Researcher: The target is a DUF1952 domain-containing protein from Chloroflexota.

Target sequence: MFERIVRGIPLWLFREYIEQIGAEGKDDGWLHGEGWRARLTQIEDFEIGSLRVGQVRLEFEGEADSVAGAMAALEPKLMRGGG

Starting antibody Fv, numbered sequentially along each chain: VH: QVQLVQSGAEVKKPGSSVKVSCKASGGTSYADGTSWVRQAPGQGLEWMGWIDTDDGTTNYAQKFQGRVIITADESSNTAYMELNSLKSEDTAVYYCAKWDIPLTYFRSSGKPKVSAIWGQGTMVTVSS VL: DIVLTQTPLSLPVSLGDQASISCRSSQSLLNSKGKNQLHWYLQKPGQSPKLLIYKASNRASGVPDRFSGSGSGTDFTLKISRVEAEDLGVYFCSQDYNGKTETFGAGTKLELK

The predicted pose of the binder on its target:
Amino acid sequence: MFERIVRGIPLWLFREYIEQIGAEGKDDGWLHGEGWRARLTQIEDFEIGSLRVGQVRLEFEGEADSVAGAMAALEPKLMRGGG
Amino acid sequence: QVQLVQSGAEVKKPGSSVKVSCKASGGTSYADGTSWVRQAPGQGLEWMGWIDTDDGTTNYAQKFQGRVIITADESSNTAYMELNSLKSEDTAVYYCAKWDIPLTYFRSSGKPKVSAIWGQGTMVTVSS
Amino acid sequence: DIVLTQTPLSLPVSLGDQASISCRSSQSLLNSKGKNQLHWYLQKPGQSPKLLIYKASNRASGVPDRFSGSGSGTDFTLKISRVEAEDLGVYFCSQDYNGKTETFGAGTKLELK
Repeated sequence: MFERIVRGIPLWLFREYIEQIGAEGKDDGWLHGEGWRARLTQIEDFEIGSLRVGQVRLEFEGEADSVAGAMAALEPKLMRGGG
Repeated sequence: QVQLVQSGAEVKKPGSSVKVSCKASGGTSYADGTSWVRQAPGQGLEWMGWIDTDDGTTNYAQKFQGRVIITADESSNTAYMELNSLKSEDTAVYYCAKWDIPLTYFRSSGKPKVSAIWGQGTMVTVSS
Repeated sequence: DIVLTQTPLSLPVSLGDQASISCRSSQSLLNSKGKNQLHWYLQKPGQSPKLLIYKASNRASGVPDRFSGSGSGTDFTLKISRVEAEDLGVYFCSQDYNGKTETFGAGTKLELK
């Protein structure tokens, strides 16, 4: 398992991104894909000046190759910027 | 890395208006906004206002409320600061600035540091 | 309308000296989240300002470790452990306590004796 902090993408949109790469929500609070699962947690905003940016903790678990593939599929969506 | 390029120097008469542009190029930061700060010759820094480039929300210093209009054109990555009813004491270098924060990082790499990017400044001279 | 008072306004030094610059706020800058909303900038002659320290004690990206910030509430200090020629210029503190507006101190000029 590893984790990543992502700024500027709201939780609902981040969830959509994870679902777009093949995940489905379960009753355990995780989004499940083939060989992997991800959990999204809203954490404290980052604030400086007038800027306020939401932060989401992304946790990945699963088989190494499956997690690597999921992260590669997710990466372009994270680079589009937040809103 | 983001760079901010401002429009060129201007000479204005009292009572007129000036509109300074600030174009962002290179990297991108969606959650960032644009600040405007001025500096009269030999003087300190004076914050004028800020705009959220996403929704256009603005914050202005009370001193400039009613005279300053800050706008943004997201399609061209350009912010603008318009100052109306110019007086000789408005003679200054006008700067735009953005916070430069990493959008994502791995927890194992440690928390990344913040920086700020400033435009080169635009000299506005108000004289008769 | 939070006022920041910097002292001294001029600080003559020799290269290699330790330097200490004070910023005092008219009201506490420690917010409800426990963060001090106070920042430090350096402006070298003919240049735009550059961020040195954010939120009282965090060095900005690319800033050497000879720069350190400390303090909380109303009293803040910027220290330079060994002044180098590239450190000369005017130092400003700034605050954004209300999360909407900002103010700057008047500046401290670090210059050679």

Modeller: All structures and binding effects here are computed, not measured.

Researcher: VH Leu103, in CDR-H3, forms a backbone hydrogen bond with target Arg7. What does p.Leu103Phe do to affinity?

Modeller: It reduces predicted affinity, so the starting design stays. The variant has no reliable pose, which leaves the cause open, though the ring may be too bulky here.

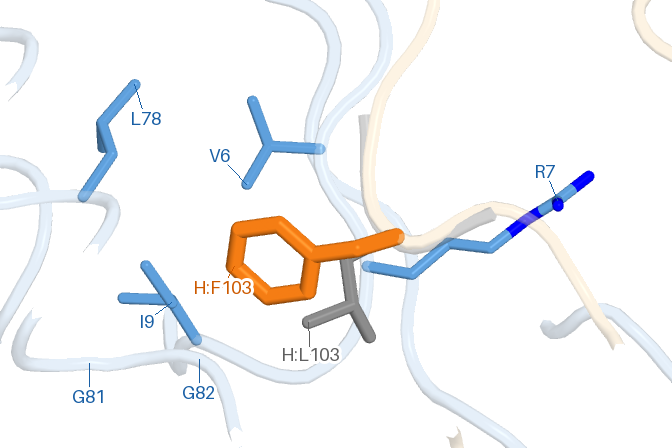
VH p.Leu103Phe near target Val6, Arg7 and Leu78, with the old side chain gray, the new one orange and target residues blue. Here and below, any dashes link polar atoms that lie close in one sampled model; the text goes by what most predictions agree on, which may be fewer bonds.

Researcher: VH Pro112, also in CDR-H3, has no consistent target contact. Is p.Pro112Asp a gain or a loss?

Modeller: A predicted gain, and it becomes the working design. Asp112 forms a salt bridge with target Arg7, and VH Ile101 and Tyr105 now rest against that arginine, although Ile101 leaves target Val53. Pairing the charge probably helps hold Arg7 in place.

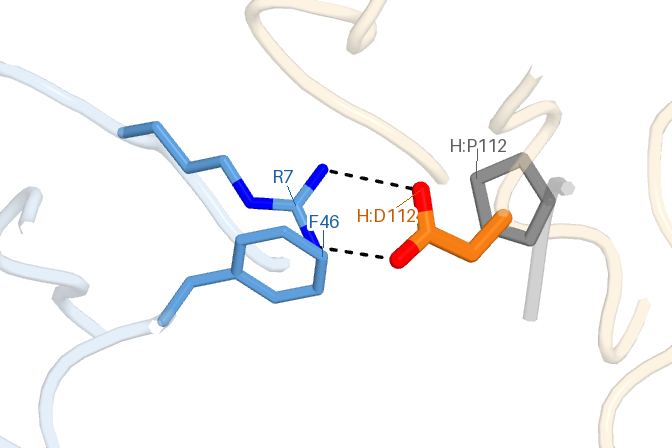
VH p.Pro112Asp with target Arg7 and Phe46.

Researcher: Is VH p.Asp112Glu, at that salt bridge to target Arg7, an improvement or a regression?

Modeller: A large regression in predicted binding, so Asp stays. Glutamate still pairs with Arg7, but contacts vanish elsewhere, including those of VL Lys35 with target Glu44 and VL Gln37 with target Glu47. The extra methylene may shift the fit.

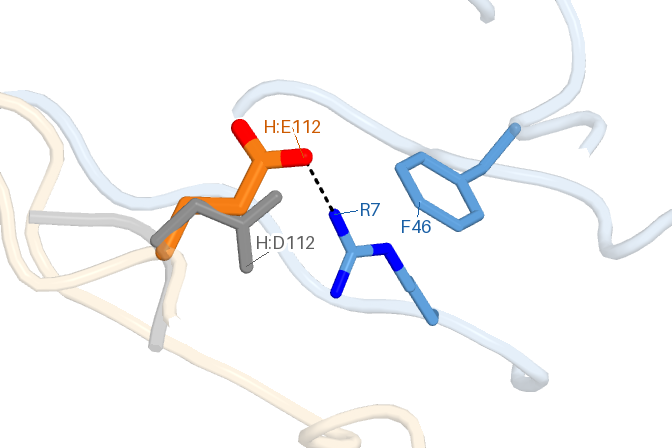
VH p.Asp112Glu with target Arg7 and Phe46.

Researcher: VH Leu103 now also touches target Gly82, while VH Tyr105 lies against target Ile5 and Arg7. What do p.Leu103Asp and p.Tyr105Ala together do to affinity?

Modeller: They lower it in the prediction, and both are dropped. Each position keeps its backbone hydrogen bond but loses its packing, and neighbouring VH Thr104 and Arg107 lose hydrogen bonds. The side chains may brace this stretch, but neither mutation can be blamed alone.

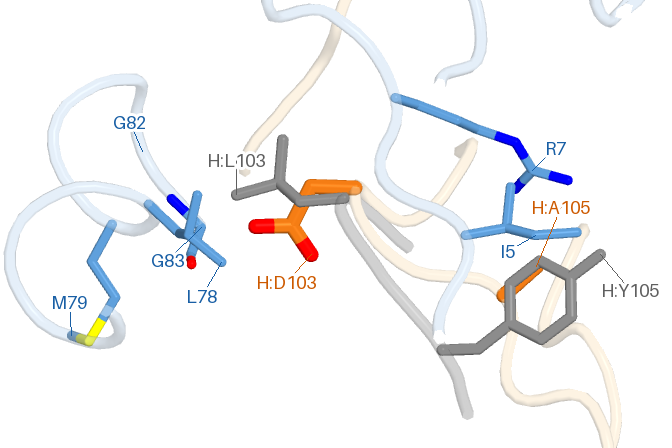
VH p.Leu103Asp and p.Tyr105Ala near target Ile5, Arg7 and Gly82.

Researcher: Back at VH Asp112, the partner of target Arg7, is p.Asp112Asn a gain or a loss?

Modeller: A computed loss, so Asp remains. The salt bridge becomes a hydrogen bond, and the same VL contacts with target Glu44 and Glu47 disappear. Asparagine is about the same size, suggesting that charge matters as well as length.

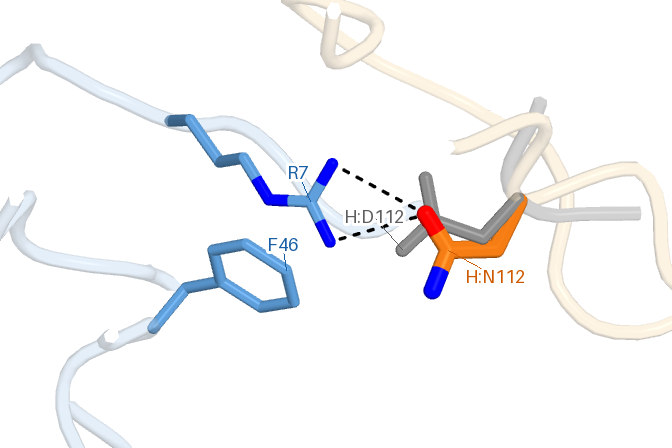
VH p.Asp112Asn with target Arg7 and Phe46.

Researcher: VH Arg107 touches target Glu3 and Ile5 and forms a salt bridge with Glu3, but sits near target Arg57. Is p.Arg107Val an improvement or a regression?

Modeller: A predicted improvement, and it is carried forward. Valine keeps the packing and the backbone hydrogen bond to Glu3. Relief from repulsion by Arg57, plus valine's preference for extended backbones, plausibly outweighs the lost salt bridge.

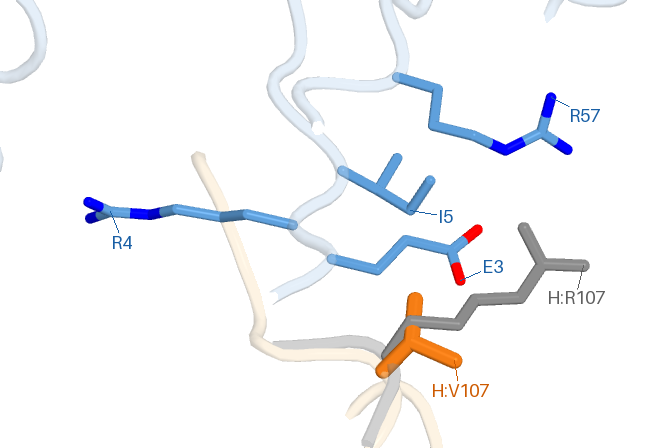
VH p.Arg107Val with target Glu3, Ile5 and Arg57.

Researcher: What does VH p.Asp112Ile, replacing the acid paired with target Arg7, do to affinity?

Modeller: It sharply reduces modelled affinity and is discarded. Isoleucine touches target Arg7 and Phe46 but cannot balance the arginine's charge. Taken together, the variants here suggest a need for a short, negative side chain.

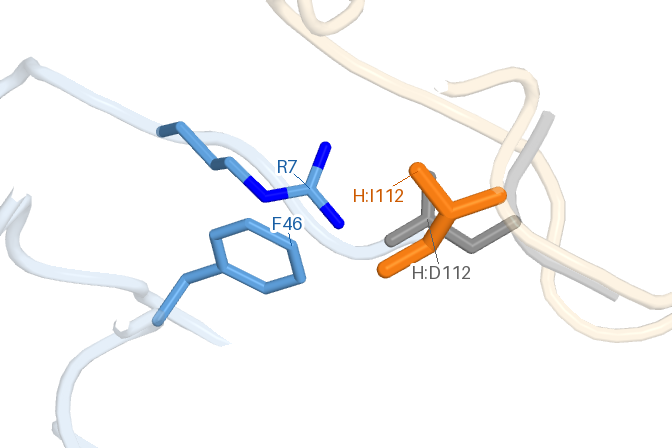
VH p.Asp112Ile with target Arg7 and Phe46.

Researcher: VL Tyr54, a framework residue, rests on target Ile48. Is p.Tyr54Asp a gain or a loss?

Modeller: Seemingly neither, by the prediction, so Tyr stays. Aspartate still touches Ile48, and VL Lys33 gains contact with target Glu44. The aromatic ring appears dispensable.

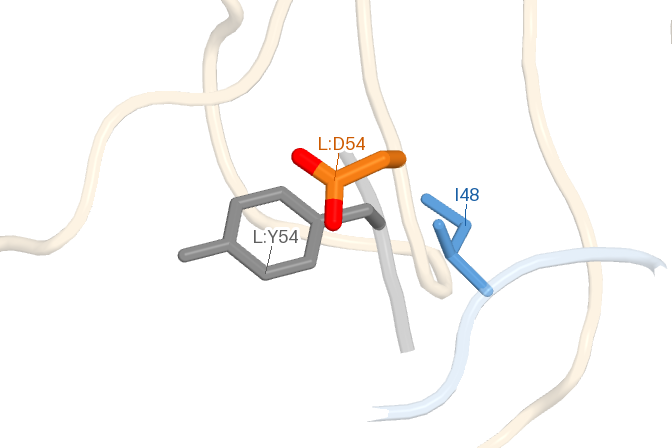
VL p.Tyr54Asp with target Ile48.

Researcher: VH Ala31 has no steady contact, VH Phe106 lies against target Arg4 and Met71, and VL Gln37 hydrogen-bonds to the backbone of target Glu47. Are VH p.Ala31Ser, VH p.Phe106Tyr and VL p.Gln37Arg together an improvement or a regression?

Modeller: An improvement in computed binding, and all three enter the working design. Ser31 makes no steady contact either, and Tyr106 keeps the same partners. Arg37 forms a salt bridge with Glu47 and a hydrogen bond to the backbone of target Gly49. That is a plausible source of the gain, but no variant isolates it.

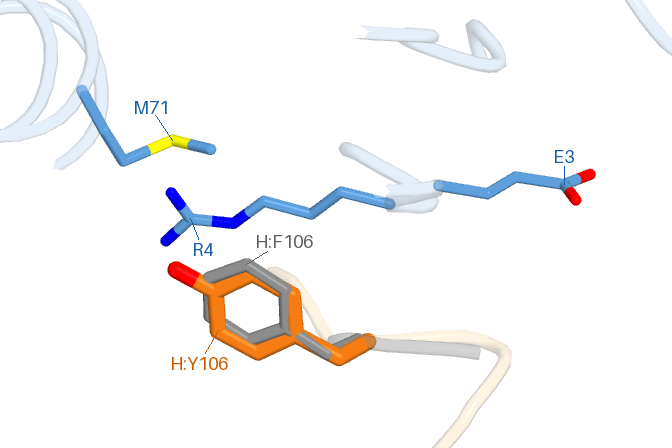
VH p.Phe106Tyr with target Glu3, Arg4 and Met71.

Researcher: VH Gly33 lacks a stable contact, while VH Ile101 nestles against target Arg7, Phe46 and Leu51. What do p.Gly33Leu and p.Ile101Gln do to affinity?

Modeller: They reduce predicted affinity, and neither is kept. Leu33 reaches target Ser50, but Gln101 loses Leu51, and VH Tyr105 comes away from Arg7. A polar amide may suit this largely hydrophobic patch poorly, though replacing the glycine could also be responsible.

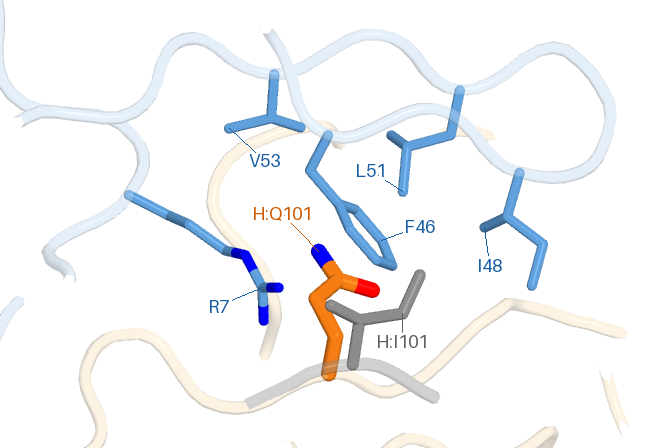
VH p.Ile101Gln with target Arg7, Phe46 and Leu51.

Researcher: VH Asp32, in CDR-H1, only grazes target Leu51. Is p.Asp32Asn a gain or a loss?

Modeller: A wash in the model, so Asp stays. Asparagine is equally peripheral, although VH Tyr30 gains contact with Leu51. The charge here seems to matter little.

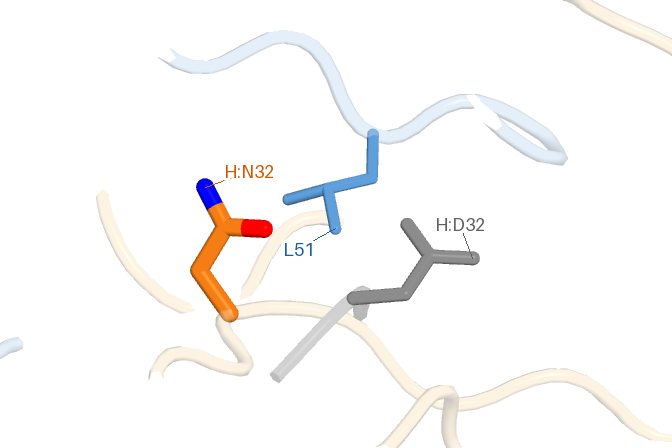
VH p.Asp32Asn near target Leu51, with the old binder laid onto the new pose.

Researcher: VH Asp54, in CDR-H2, has no persistent target contact. Is p.Asp54Trp an improvement or a regression?

Modeller: Neither; predicted binding is on par, and the working design is unchanged. Tryptophan finds no steady partner either, so its bulk probably adds nothing to the interface.

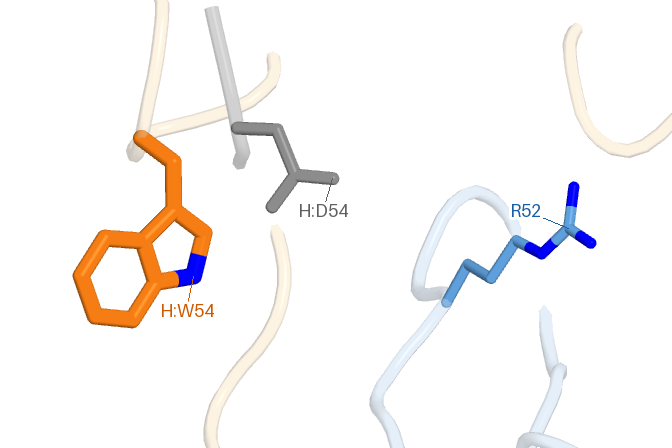
VH p.Asp54Trp with target Arg52.

Researcher: VH Thr104 touches target Arg4 and Val6 and hydrogen-bonds to Arg4 and the Ile5 backbone. VL Arg59 has no steady contact. What do VH p.Thr104Ser and VL p.Arg59Leu do to affinity?

Modeller: They raise predicted affinity, and both are carried forward. Serine keeps the Arg4 and Val6 contacts but loses the bond to Ile5, while Leu59 makes no steady contact. The contacts don't explain the gain, and neither mutation can be credited alone.

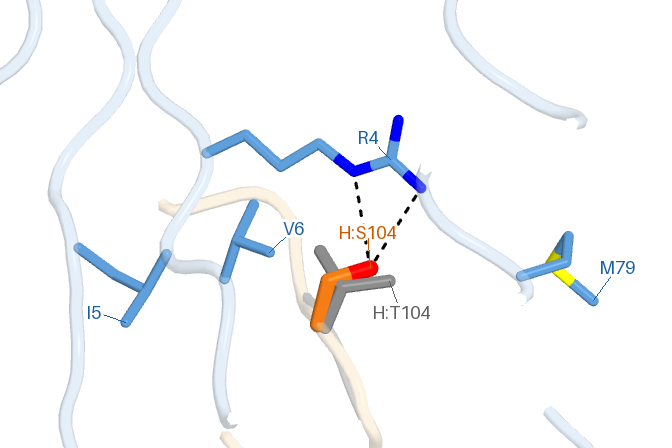
VH p.Thr104Ser with target Arg4, Ile5 and Val6.

Researcher: VH Ile101 still meets target Arg7, Phe46 and Leu51. Is p.Ile101Phe a gain or a loss?

Modeller: Neither, as computed, so Ile stays. The ring keeps those partners and adds target Val53, while VH Trp99 gains contacts with target Gly49 and Leu51. The patch seems to accept a larger hydrophobic residue without rewarding it.

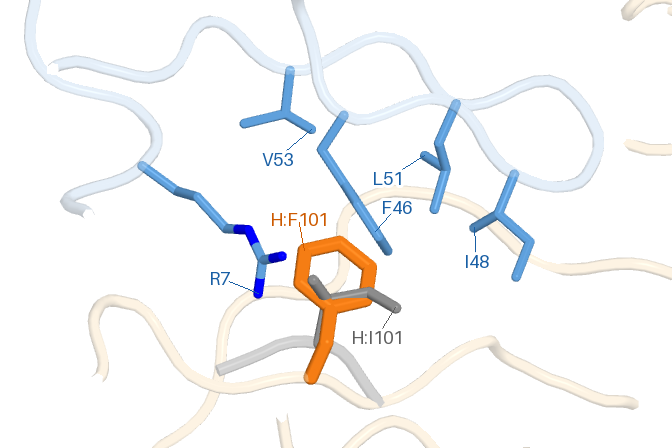
VH p.Ile101Phe with target Arg7, Phe46, Leu51 and Val53.

Researcher: VH Ser104 hydrogen-bonds to target Arg4 and touches target Val6. Is p.Ser104Ile an improvement or a regression?

Modeller: A predicted regression, so Ser is retained. Isoleucine reaches target Leu78 but loses the hydrogen bond and the Val6 contact, and VH Tyr105 slips off target Arg7. A small side chain with a hydroxyl probably fits better.

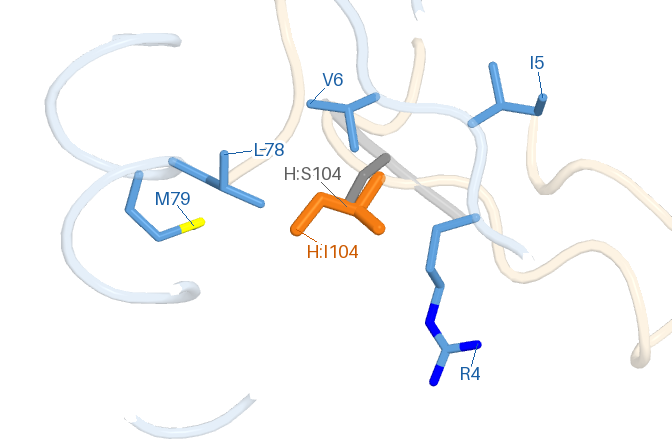
VH p.Ser104Ile with target Arg4, Val6 and Leu78.

Researcher: VH Trp99, near the base of CDR-H3, leans on target Ile48. What does p.Trp99Gly do to affinity?

Modeller: It greatly reduces predicted affinity and is not kept. No trustworthy pose emerges, so I can only infer that removing the ring uncovers Ile48 or loosens the loop.

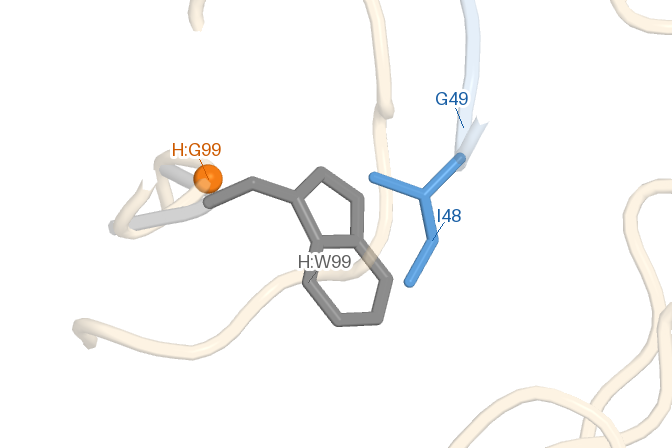
VH p.Trp99Gly near target Ile48 and Gly49, with the variant laid onto the earlier design's pose.

Researcher: Which design is best overall?

Modeller: The one carrying VH p.Ala31Ser, p.Thr104Ser, p.Phe106Tyr, p.Arg107Val and p.Pro112Asp, with VL p.Gln37Arg and p.Arg59Leu. It is predicted to bind far better than the start, with a confidently modelled interface.

Its sequence is: VH: QVQLVQSGAEVKKPGSSVKVSCKASGGTSYSDGTSWVRQAPGQGLEWMGWIDTDDGTTNYAQKFQGRVIITADESSNTAYMELNSLKSEDTAVYYCAKWDIPLSYYVSSGKDKVSAIWGQGTMVTVSS VL: DIVLTQTPLSLPVSLGDQASISCRSSQSLLNSKGKNRLHWYLQKPGQSPKLLIYKASNLASGVPDRFSGSGSGTDFTLKISRVEAEDLGVYFCSQDYNGKTETFGAGTKLELK

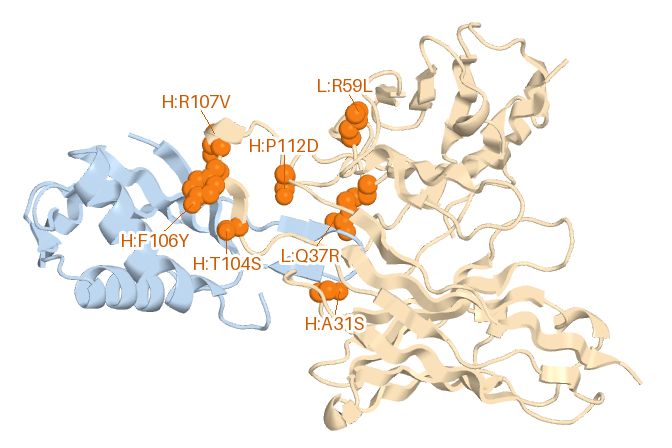
The whole final complex, with the target pale blue, the binder pale orange and side chains that differ from the start as orange spheres.

Researcher: What does this target want from a binder?

Modeller: The predictions favor a CDR-H3 that pairs with the target strand from Glu3 to Arg7 through backbone hydrogen bonds at VH 103, 105 and 107. Along it they favor leucine at 103, a small hydroxyl residue at 104, tyrosine at 105, and valine over arginine at 107, near target Arg57. Target Arg7 is best matched by aspartate at VH 112.

Around target Phe46 to Leu51, they favor tryptophan at VH 99 and isoleucine or phenylalanine at VH 101. Positive residues at VL 33 and 37 pair with target Glu47, although their separate contributions are untested.

They argue against a longer or uncharged residue at VH 112, phenylalanine at 103, isoleucine at 104, stripping the packing from 103 and 105 together, and glycine at 99. The substitutions tried at VH 32, VH 54 and VL 54 make little predicted difference.